# Fitting an antibody Fv to a MarR family regulator

A helical glutamine, whose amide can both donate and accept hydrogen bonds, sits where the two chains of an antibody Fv meet their target. That target is a MarR family winged helix-turn-helix transcriptional regulator from Marinomonas. None of these binders has been made or assayed, and every structure and outcome is computed.

Target sequence: MPSNLDESLHRLIHCYKSQVKRTISDSHLDLHIGHIRALKCIRNIPKCSAQVISQRMNLDKSQVARIIKELLSKGHIEKHPNPDNHRSQLLLLTQSGQSVIDTMITLDSTTSAKMTHGLSEQEIKDFKHYAEIMIRNLCE

Starting design: VH: DVQLQESGPSLVKPSQTLSLTCSVTGDSIDNGFWSWIRKFPGNRLEYMGYVFGDRYARYNPSLKSRISITRDTSKNQYYLDLNSVTTEDTATYYCANENFDYWGQGTLVTVSA VL: DIVLTQSPATLSVTPGNSVSLSCRASQSVGIVFHWYQQKSHESPRLLIKAAKVRASGIPSRFSGSGSGTDFTLSINSVETEDFGMYFCQQVLTTPSTFGGGTKLEIK

This is the structural model for those sequences.
Amino acid sequence: MPSNLDESLHRLIHCYKSQVKRTISDSHLDLHIGHIRALKCIRNIPKCSAQVISQRMNLDKSQVARIIKELLSKGHIEKHPNPDNHRSQLLLLTQSGQSVIDTMITLDSTTSAKMTHGLSEQEIKDFKHYAEIMIRNLCE
Amino acid sequence: DVQLQESGPSLVKPSQTLSLTCSVTGDSIDNGFWSWIRKFPGNRLEYMGYVFGDRYARYNPSLKSRISITRDTSKNQYYLDLNSVTTEDTATYYCANENFDYWGQGTLVTVSA
Amino acid sequence: DIVLTQSPATLSVTPGNSVSLSCRASQSVGIVFHWYQQKSHESPRLLIKAAKVRASGIPSRFSGSGSGTDFTLSINSVETEDFGMYFCQQVLTTPSTFGGGTKLEIK
Repeated sequence: MPSNLDESLHRLIHCYKSQVKRTISDSHLDLHIGHIRALKCIRNIPKCSAQVISQRMNLDKSQVARIIKELLSKGHIEKHPNPDNHRSQLLLLTQSGQSVIDTMITLDSTTSAKMTHGLSEQEIKDFKHYAEIMIRNLCE
Repeated sequence: DVQLQESGPSLVKPSQTLSLTCSVTGDSIDNGFWSWIRKFPGNRLEYMGYVFGDRYARYNPSLKSRISITRDTSKNQYYLDLNSVTTEDTATYYCANENFDYWGQGTLVTVSA
Repeated sequence: DIVLTQSPATLSVTPGNSVSLSCRASQSVGIVFHWYQQKSHESPRLLIKAAKVRASGIPSRFSGSGSGTDFTLSINSVETEDFGMYFCQQVLTTPSTFGGGTKLEIK
């Protein structure tokens, strides 16, 4: 019965998300996953703007504006003039924002190590490969 | 694998500019935050500031406009300039990467007439 | 600036015994917080990152705990190479700040 794969994925995702939510809560940073994803966009995407974040995260302008306002208030990002488009502003991490990302990456590695205990490096590599195939099949 | 090494003068006269170089091997300074920290006599550590990108640097307010941190990606080096030094700037100066898991060995700079 | 207050300033211990070092922040730093060891004439060595995660190559006798404002570094069964200075650091609020240090010395 192929339904066992669907149930296994569902259970794995729920356990993983529960663990991530607990990790963020226990960090006492008063942040949620949307903040973390936005910080990663700002770190990884050159000339990142609110429009870039909206597009990458598939969020509307008001949702992105709220996230950016909160990150600015906490001192994790800065706005800078965009020399190529004076109607938009570039977003850059502060050292604080980078340190938040590094902390989350460190904690994610601990969670991932716990989740993959008992698997070989090749088995982990194979699982990632299989997941990529399945993502491509479903998302085009 | 990542190594940082400070270089520059060990003795600087008051009112002069202290200039130090951090040479980085095993990683590129094109990305990330690259820091300067100093340790005063008496074991007090002070975070001085960082550079990232070509023109983005941020400094400890305690140093006001006396400090400049710059980089040269072609040499994979970044620099500290501290203007108008006094004897209170005598310290061991360290460079460090953004995660603070790699530090240079430190260079003692004495400010004396 | 966030003030980190380390206590005690000096801690004398006989090798083989266990110790705990305290660092208190003047406001919450979450877990964006690190511990360092510094021996004479050496650069700081990162021991614990993110309040509780040992850095690469750090012996398991070192552990960190705490979040928010109160942090503890524990050394189980202190060894002779552990004597030296210990510093805490926060990197959540600019500028980053360090504690004043705790000297761990032989009793």

Numbering is sequential along each chain. Binder residues carry the prefix VH or VL, and unprefixed residues belong to the target. Initially, VH F33, VH Y47, VH Y50 and VL V91 surround the glutamine, Q95. VH also covers the strand residues E78, H80 and L92, while VL spans S27 to L29 and the helix running through S99 and T106. Each candidate modifies the current lead, at first the starting design.

## VH F52W, VH Y56E and VL I31L

In the computational screen, these changes are predicted to leave binding about the same, so the lead stays. VH W52 extends its packing from L92 to L93, but VH E56 abandons H80 and L92. VL L31 loses T103 while keeping the backbone hydrogen bond to S27. Gains and losses may cancel.

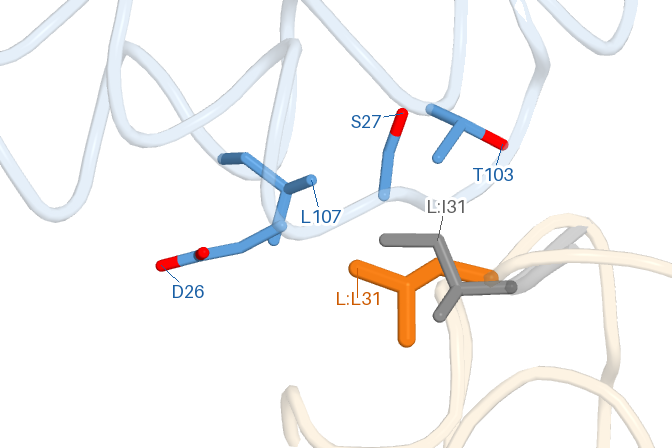
VL I31L beside target D26, S27, T103 and L107, with the old side chain gray, the new one orange and target residues blue. These views use one predicted model apiece and draw its polar contacts as dashes; the discussion ignores those that don't recur across predictions.

## VL V91I, VL L92G and VL T93E

Carrying these changes, the binder is predicted to interact far more weakly than the current lead. VL I91 still packs against Q95 and S99, and VL position 93 remains peripheral. Glycine at VL 92 gives up both the packing on L29 and a backbone hydrogen bond to S96, making it the likeliest cause.

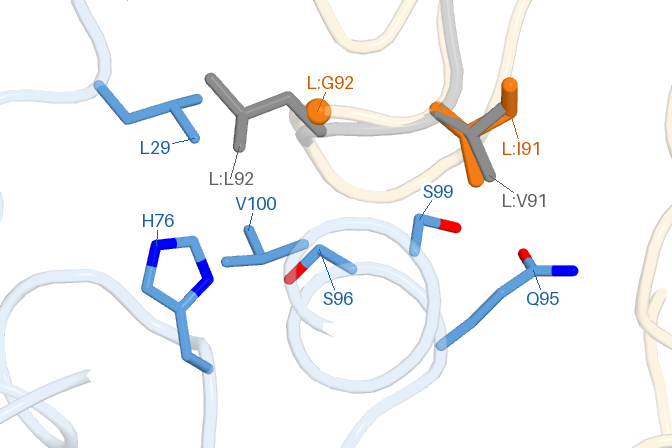
VL V91I and VL L92G with target L29, H76, Q95, S96, S99 and V100.

## VH F100V, VL V53L and VL L92Y

Under these changes, predicted binding is worse. VL Y92 reaches H76 and V100 and hydrogen-bonds to the L29 backbone, but the bond to S96 goes. VH V100 loses a faint touch on Q95, VL I31 leaves L107, and VL L53 stays on T106. The tyrosine's extra reach evidently does not rescue the combination.

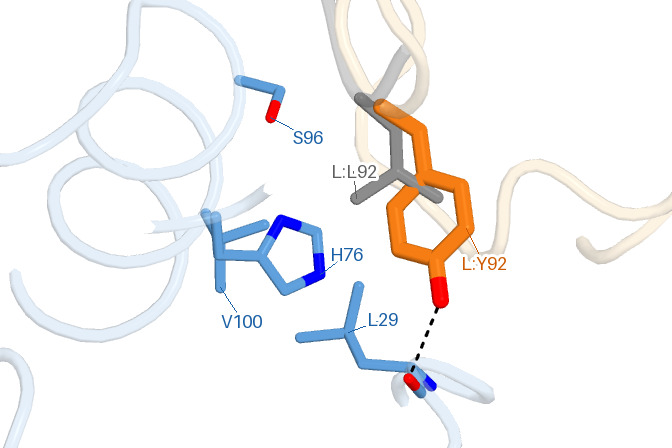
VL L92Y with target L29, H76, S96 and V100.

## VH R58H, VL V32L and VL L92I

Once these changes are in the sequence, affinity is expected to be similar, and the lead is retained. VH H58 forfeits the salt bridge to E78, and VL I92 only grazes L29. The larger VL L32 adds V100 and T103 to its contacts, which may compensate.

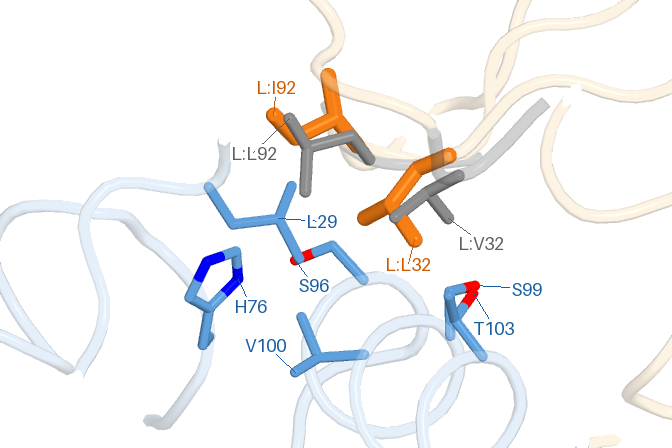
VL V32L and VL L92I with target L29, H76, S96, S99, V100 and T103.

## VH F33H, VL I31V and VL S96T

The screen predicts stronger binding, and this candidate becomes the current lead. VH H33 gives up Q98 but keeps T94 and Q95, and its imidazole makes a hydrogen bond to the L93 backbone that phenylalanine's ring cannot. The shorter VL V31 releases T103 and L107 while holding S27, and VL T96 remains marginal. VL V32 now packs on T103, and VH F100 on Q95. The new hydrogen bond is a plausible contributor, though its effect is not isolated.

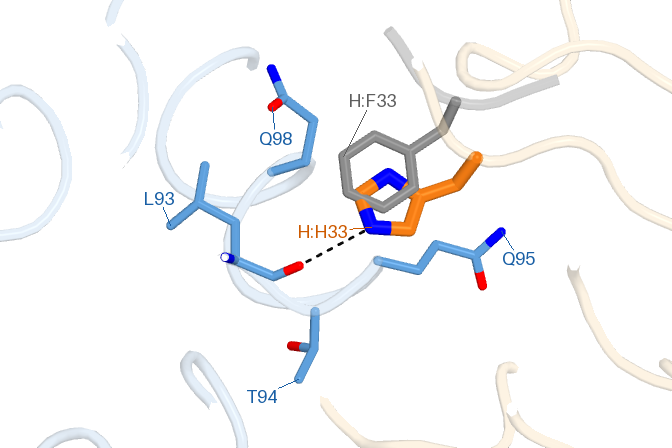
VH F33H with target L93, T94, Q95 and Q98.

## VH F52L, VL G30R and VL T94V

With these changes, the modelled interaction is much weaker than the current lead's. VH L52 still meets L92, and VL V94 stays peripheral. VL R30 gains a hydrogen bond to the H28 backbone, but VL V31 loses its bond to S27 and VL V32 leaves L29 and T103. A long side chain in place of glycine may displace this loop.

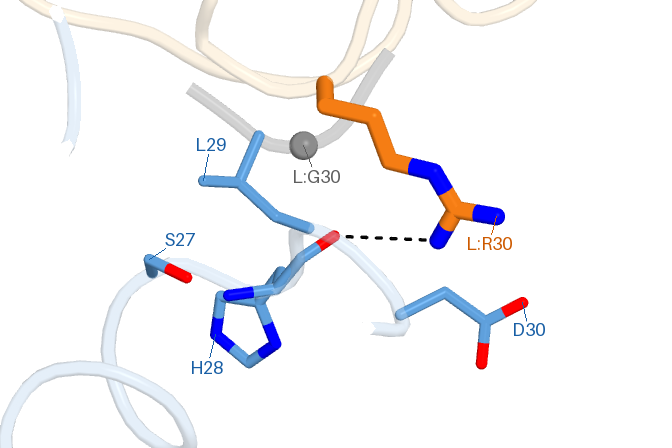
VL G30R with target S27, H28, L29 and D30.

## VH N99S, VL V91L and VL P95N

Predicted binding is better under these changes, which are carried forward into the lead. VL L91 packs on S99 as valine did, and neither VH S99 nor VL N95 makes steady contact. VL T94 gains a hydrogen bond to the G75 backbone, while VH S35 and VH Y47 lose theirs to Q95. Removing proline may let the VL loop settle differently, but the contacts do not clearly explain the gain.

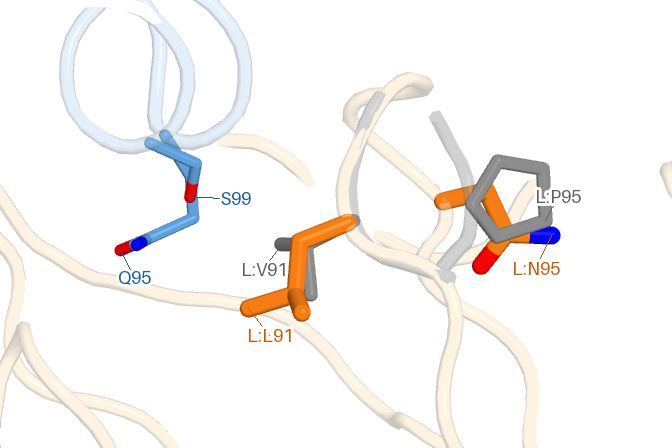
VL V91L and VL P95N with target Q95 and S99.

## VH Y50K, VL G30S and VL L91F

With these three in place, affinity is expected to be far lower. VH K50 replaces aromatic packing on Q95 with a hydrogen bond, VL F91 adds a backbone bond to S99, and VL S30 remains marginal. Meanwhile VH H33 loses L93 and T94, which VH R58 takes up. The new polar contacts seem a poor substitute for the earlier fit.

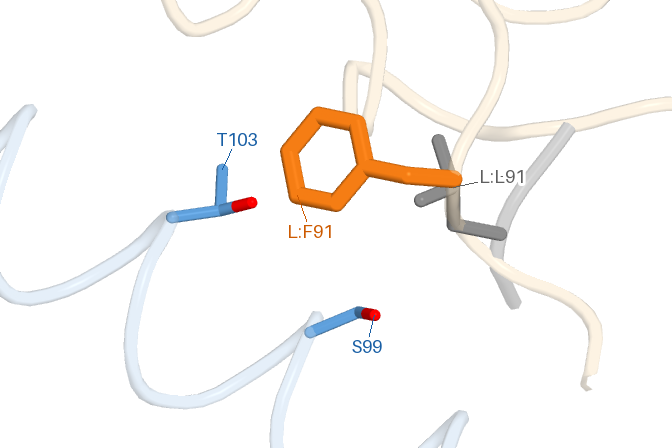
VL L91F with target S99 and T103.

## VH Y56L, VH E98S and VL A50L

In the screen, these changes are predicted to weaken binding. VH L56 keeps H80 but loses L92. VH S98 removes a negative charge near D102, yet also loses packing on Q98 and a backbone bond to Q95. VL L50 adds T103, apparently at its neighbours' expense, since VL V32 leaves T103 and VL K49 leaves T106.

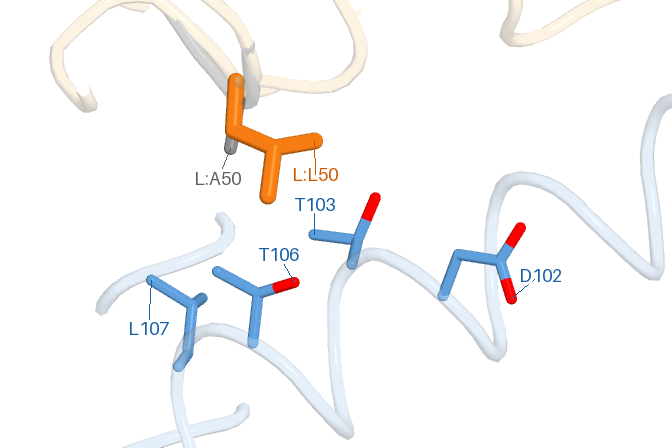
VL A50L with target D102, T103, T106 and L107.

## VH Y50H, VL T93H and VL T94Q

Carrying these changes, the binder roughly matches the current lead in predicted strength and does not replace it. VH H50 preserves ring packing on Q95, and VL H93 makes no steady contact. VL Q94 loses threonine's hydrogen bonds to G75, T94 and S96, while VH S35 regains one to Q95. The threonine's bonds therefore appear replaceable.

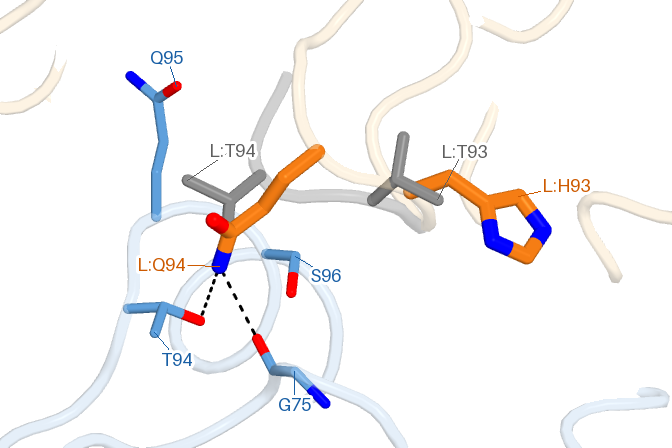
VL T94Q and VL T93H with target G75, T94, Q95 and S96.

## VH R58N, VL K49T and VL V53Q

Under these changes, modelled binding is essentially unaffected, and the lead stands. VH N58 exchanges the E78 salt bridge for a hydrogen bond, suggesting that a neutral polar partner suffices. VL T49 draws back from T106, which VL Q53 still covers.

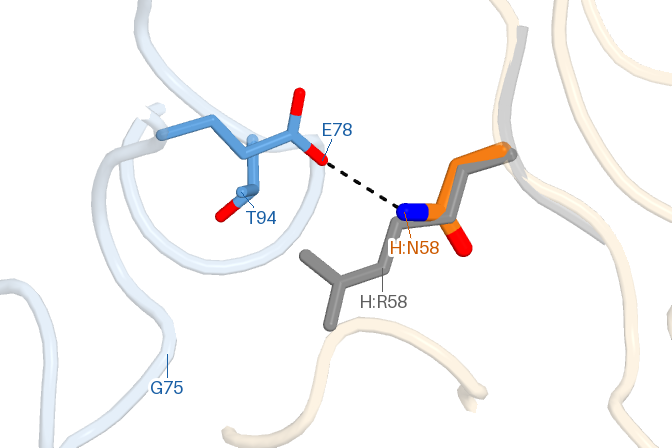
VH R58N with target G75, E78 and T94.

## VH F52Y, VL G30F and VL V53T

Once these changes are made, predicted affinity is lower. VH Y52 and VL T53 keep their respective contacts with L92 and T106. VL F30 packs against S27, L29 and L107, but VL V31 loses S27 and VL V32 loses L29. As with arginine, bulk at VL 30 seems to displace existing contacts.

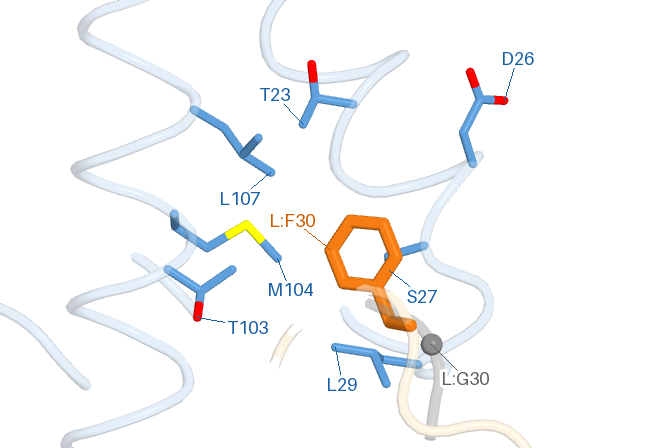
VL G30F with target T23, D26, S27, L29, T103, M104 and L107.

## VH H33L, VH F52Y and VL V32H

The screen predicts a large loss of binding strength. VH L33 has no polar side chain to bond with the L93 backbone, and the S27 backbone bond also disappears. VH Y52 adds L93 packing, VL H32 hydrogen-bonds to T103, and VH E98 forms a salt bridge with R43. These gains may reflect a shifted, less favorable fit.

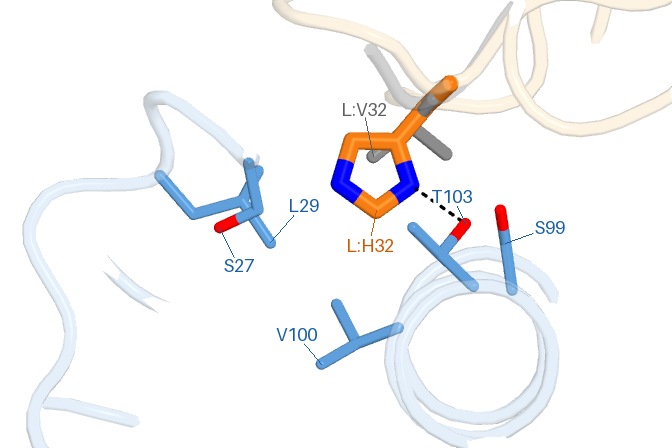
VL V32H with target S27, L29, S99, V100 and T103.

## VH F52N, VL G30L and VL V53T

Bearing these changes, the binder is predicted to hold the target far less tightly than the current lead. The small, polar VH N52 scarcely reaches L92, while VL T53 stays on T106. VL L30 packs on L29, but VL V32 loses that residue and T103, and the S27 bond breaks again. Both chains probably share the cost.

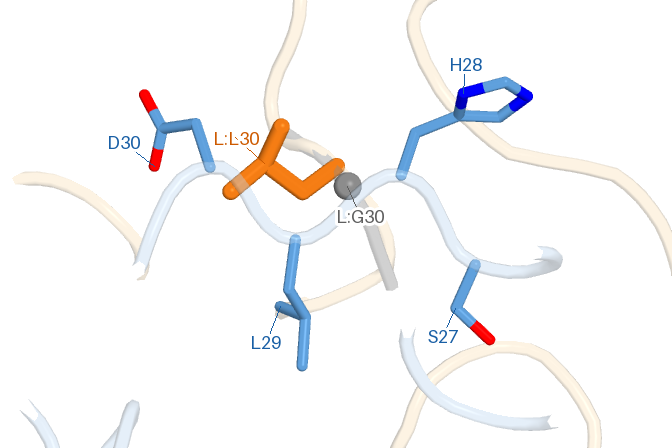
VL G30L with target S27, H28, L29 and D30.

## VH Y50K, VH F52Y and VH Y56F

Computed binding is much worse under these changes. VH F56 preserves packing on H80 and L92, but VH Y52 moves from L92 to hydrogen-bond with E78. VH K50 bonds to Q95 and packs on it, while VH H33 and VH F100 lose their packing there. Lysine may unsettle the rings around this glutamine.

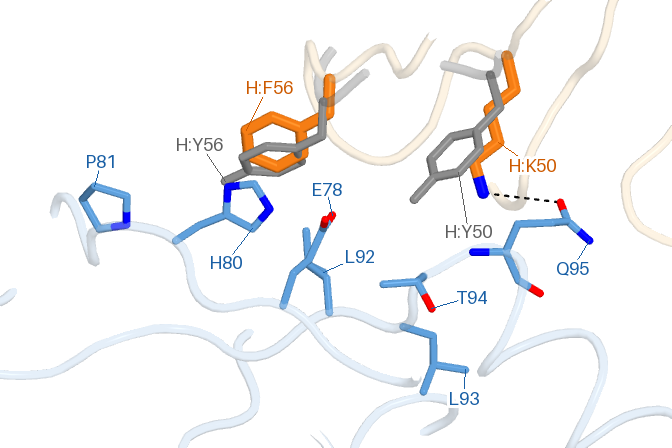
VH Y56F and VH Y50K with target E78, H80, P81, L92, L93, T94 and Q95.

## VH R58L, VH E98K and VL V29F

With these changes in the sequence, affinity is expected to fall sharply. VH L58 offers E78 no polar partner. VH K98 might seem suited to the acidic D102, but it makes no steady contact and forfeits Q95 and Q98. VL F29 remains marginal, so the two VH losses are the likelier explanation.

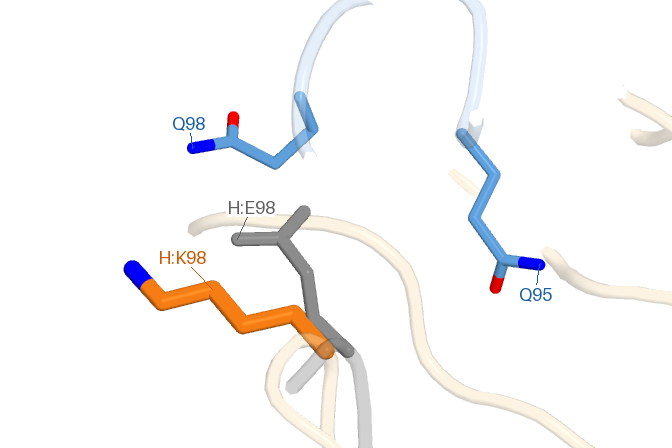
VH E98K with target Q95 and Q98.

## VL V31H, VL L92N and VL T94Y

In the screen, this combination is predicted to weaken binding. VL H31 keeps the S27 bond and adds L107. However, the polar VL N92 only brushes L29, VL Y94 trades three hydrogen bonds for packing on T94, and VL S67 leaves H28. These losses probably accumulate.

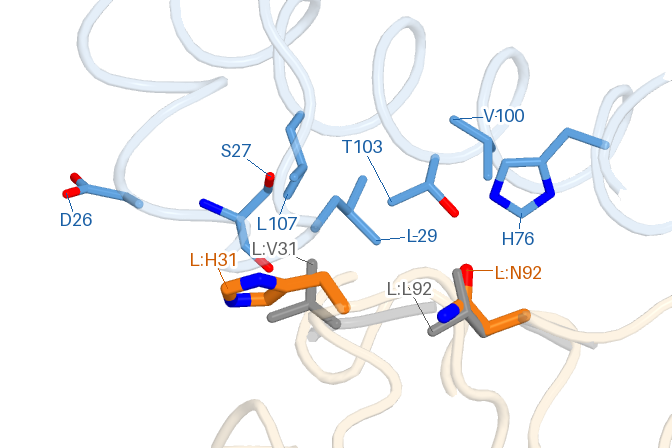
VL V31H and VL L92N with target D26, S27, L29, H76, V100, T103 and L107.

## The resulting design

The best design combines VH F33H and VH N99S with VL I31V, VL V91L, VL P95N and VL S96T. It is predicted to bind better than the start, with a confidently modelled interface.

Final design: VH: DVQLQESGPSLVKPSQTLSLTCSVTGDSIDNGHWSWIRKFPGNRLEYMGYVFGDRYARYNPSLKSRISITRDTSKNQYYLDLNSVTTEDTATYYCANESFDYWGQGTLVTVSA VL: DIVLTQSPATLSVTPGNSVSLSCRASQSVGVVFHWYQQKSHESPRLLIKAAKVRASGIPSRFSGSGSGTDFTLSINSVETEDFGMYFCQQLLTTNTTFGGGTKLEIK

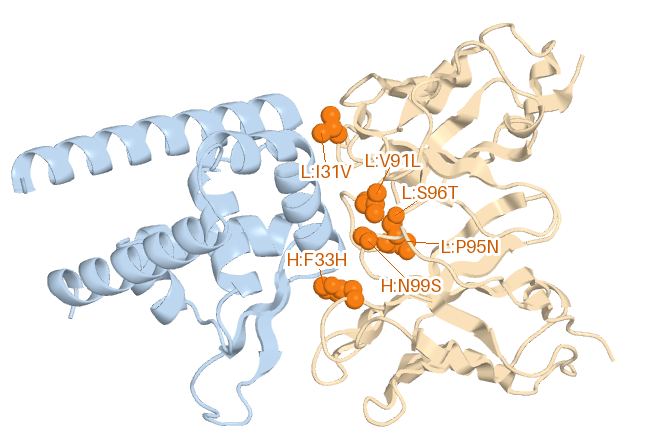
The whole final complex, with the target pale blue, the binder pale orange and side chains that differ from the start as orange spheres.

## What the target wants from a binder

Because changes come in groups, preferences at single positions remain inferences. Around Q95, the predictions favor rings: histidine at VH 33, which also bonds to the L93 backbone, tyrosine or histidine at VH 50, and phenylalanine at VH 100. On the strands, they favor phenylalanine or tryptophan at VH 52 against L92, and a polar residue at VH 58 facing E78. Glutamate at VH 98 is worth keeping for its contacts with Q95 and Q98, despite nearby D102.

On the VL side, the predictions favor glycine at VL 30 and an intact backbone bond from VL 31 to S27. Aliphatic side chains suit VL 32, VL 91 and VL 92, which together cover L29, S99 and T103, while the contacts around T106 appear more tolerant.

The predictions argue against bulk at VL 30, lysine at VH 50 or VH 98, and glycine, tyrosine or asparagine at VL 92. Tyrosine, leucine and asparagine at VH 52 likewise appear only in poorer candidates. Above all, they disfavor new contacts that displace the backbone hydrogen bonds to S27 and L93.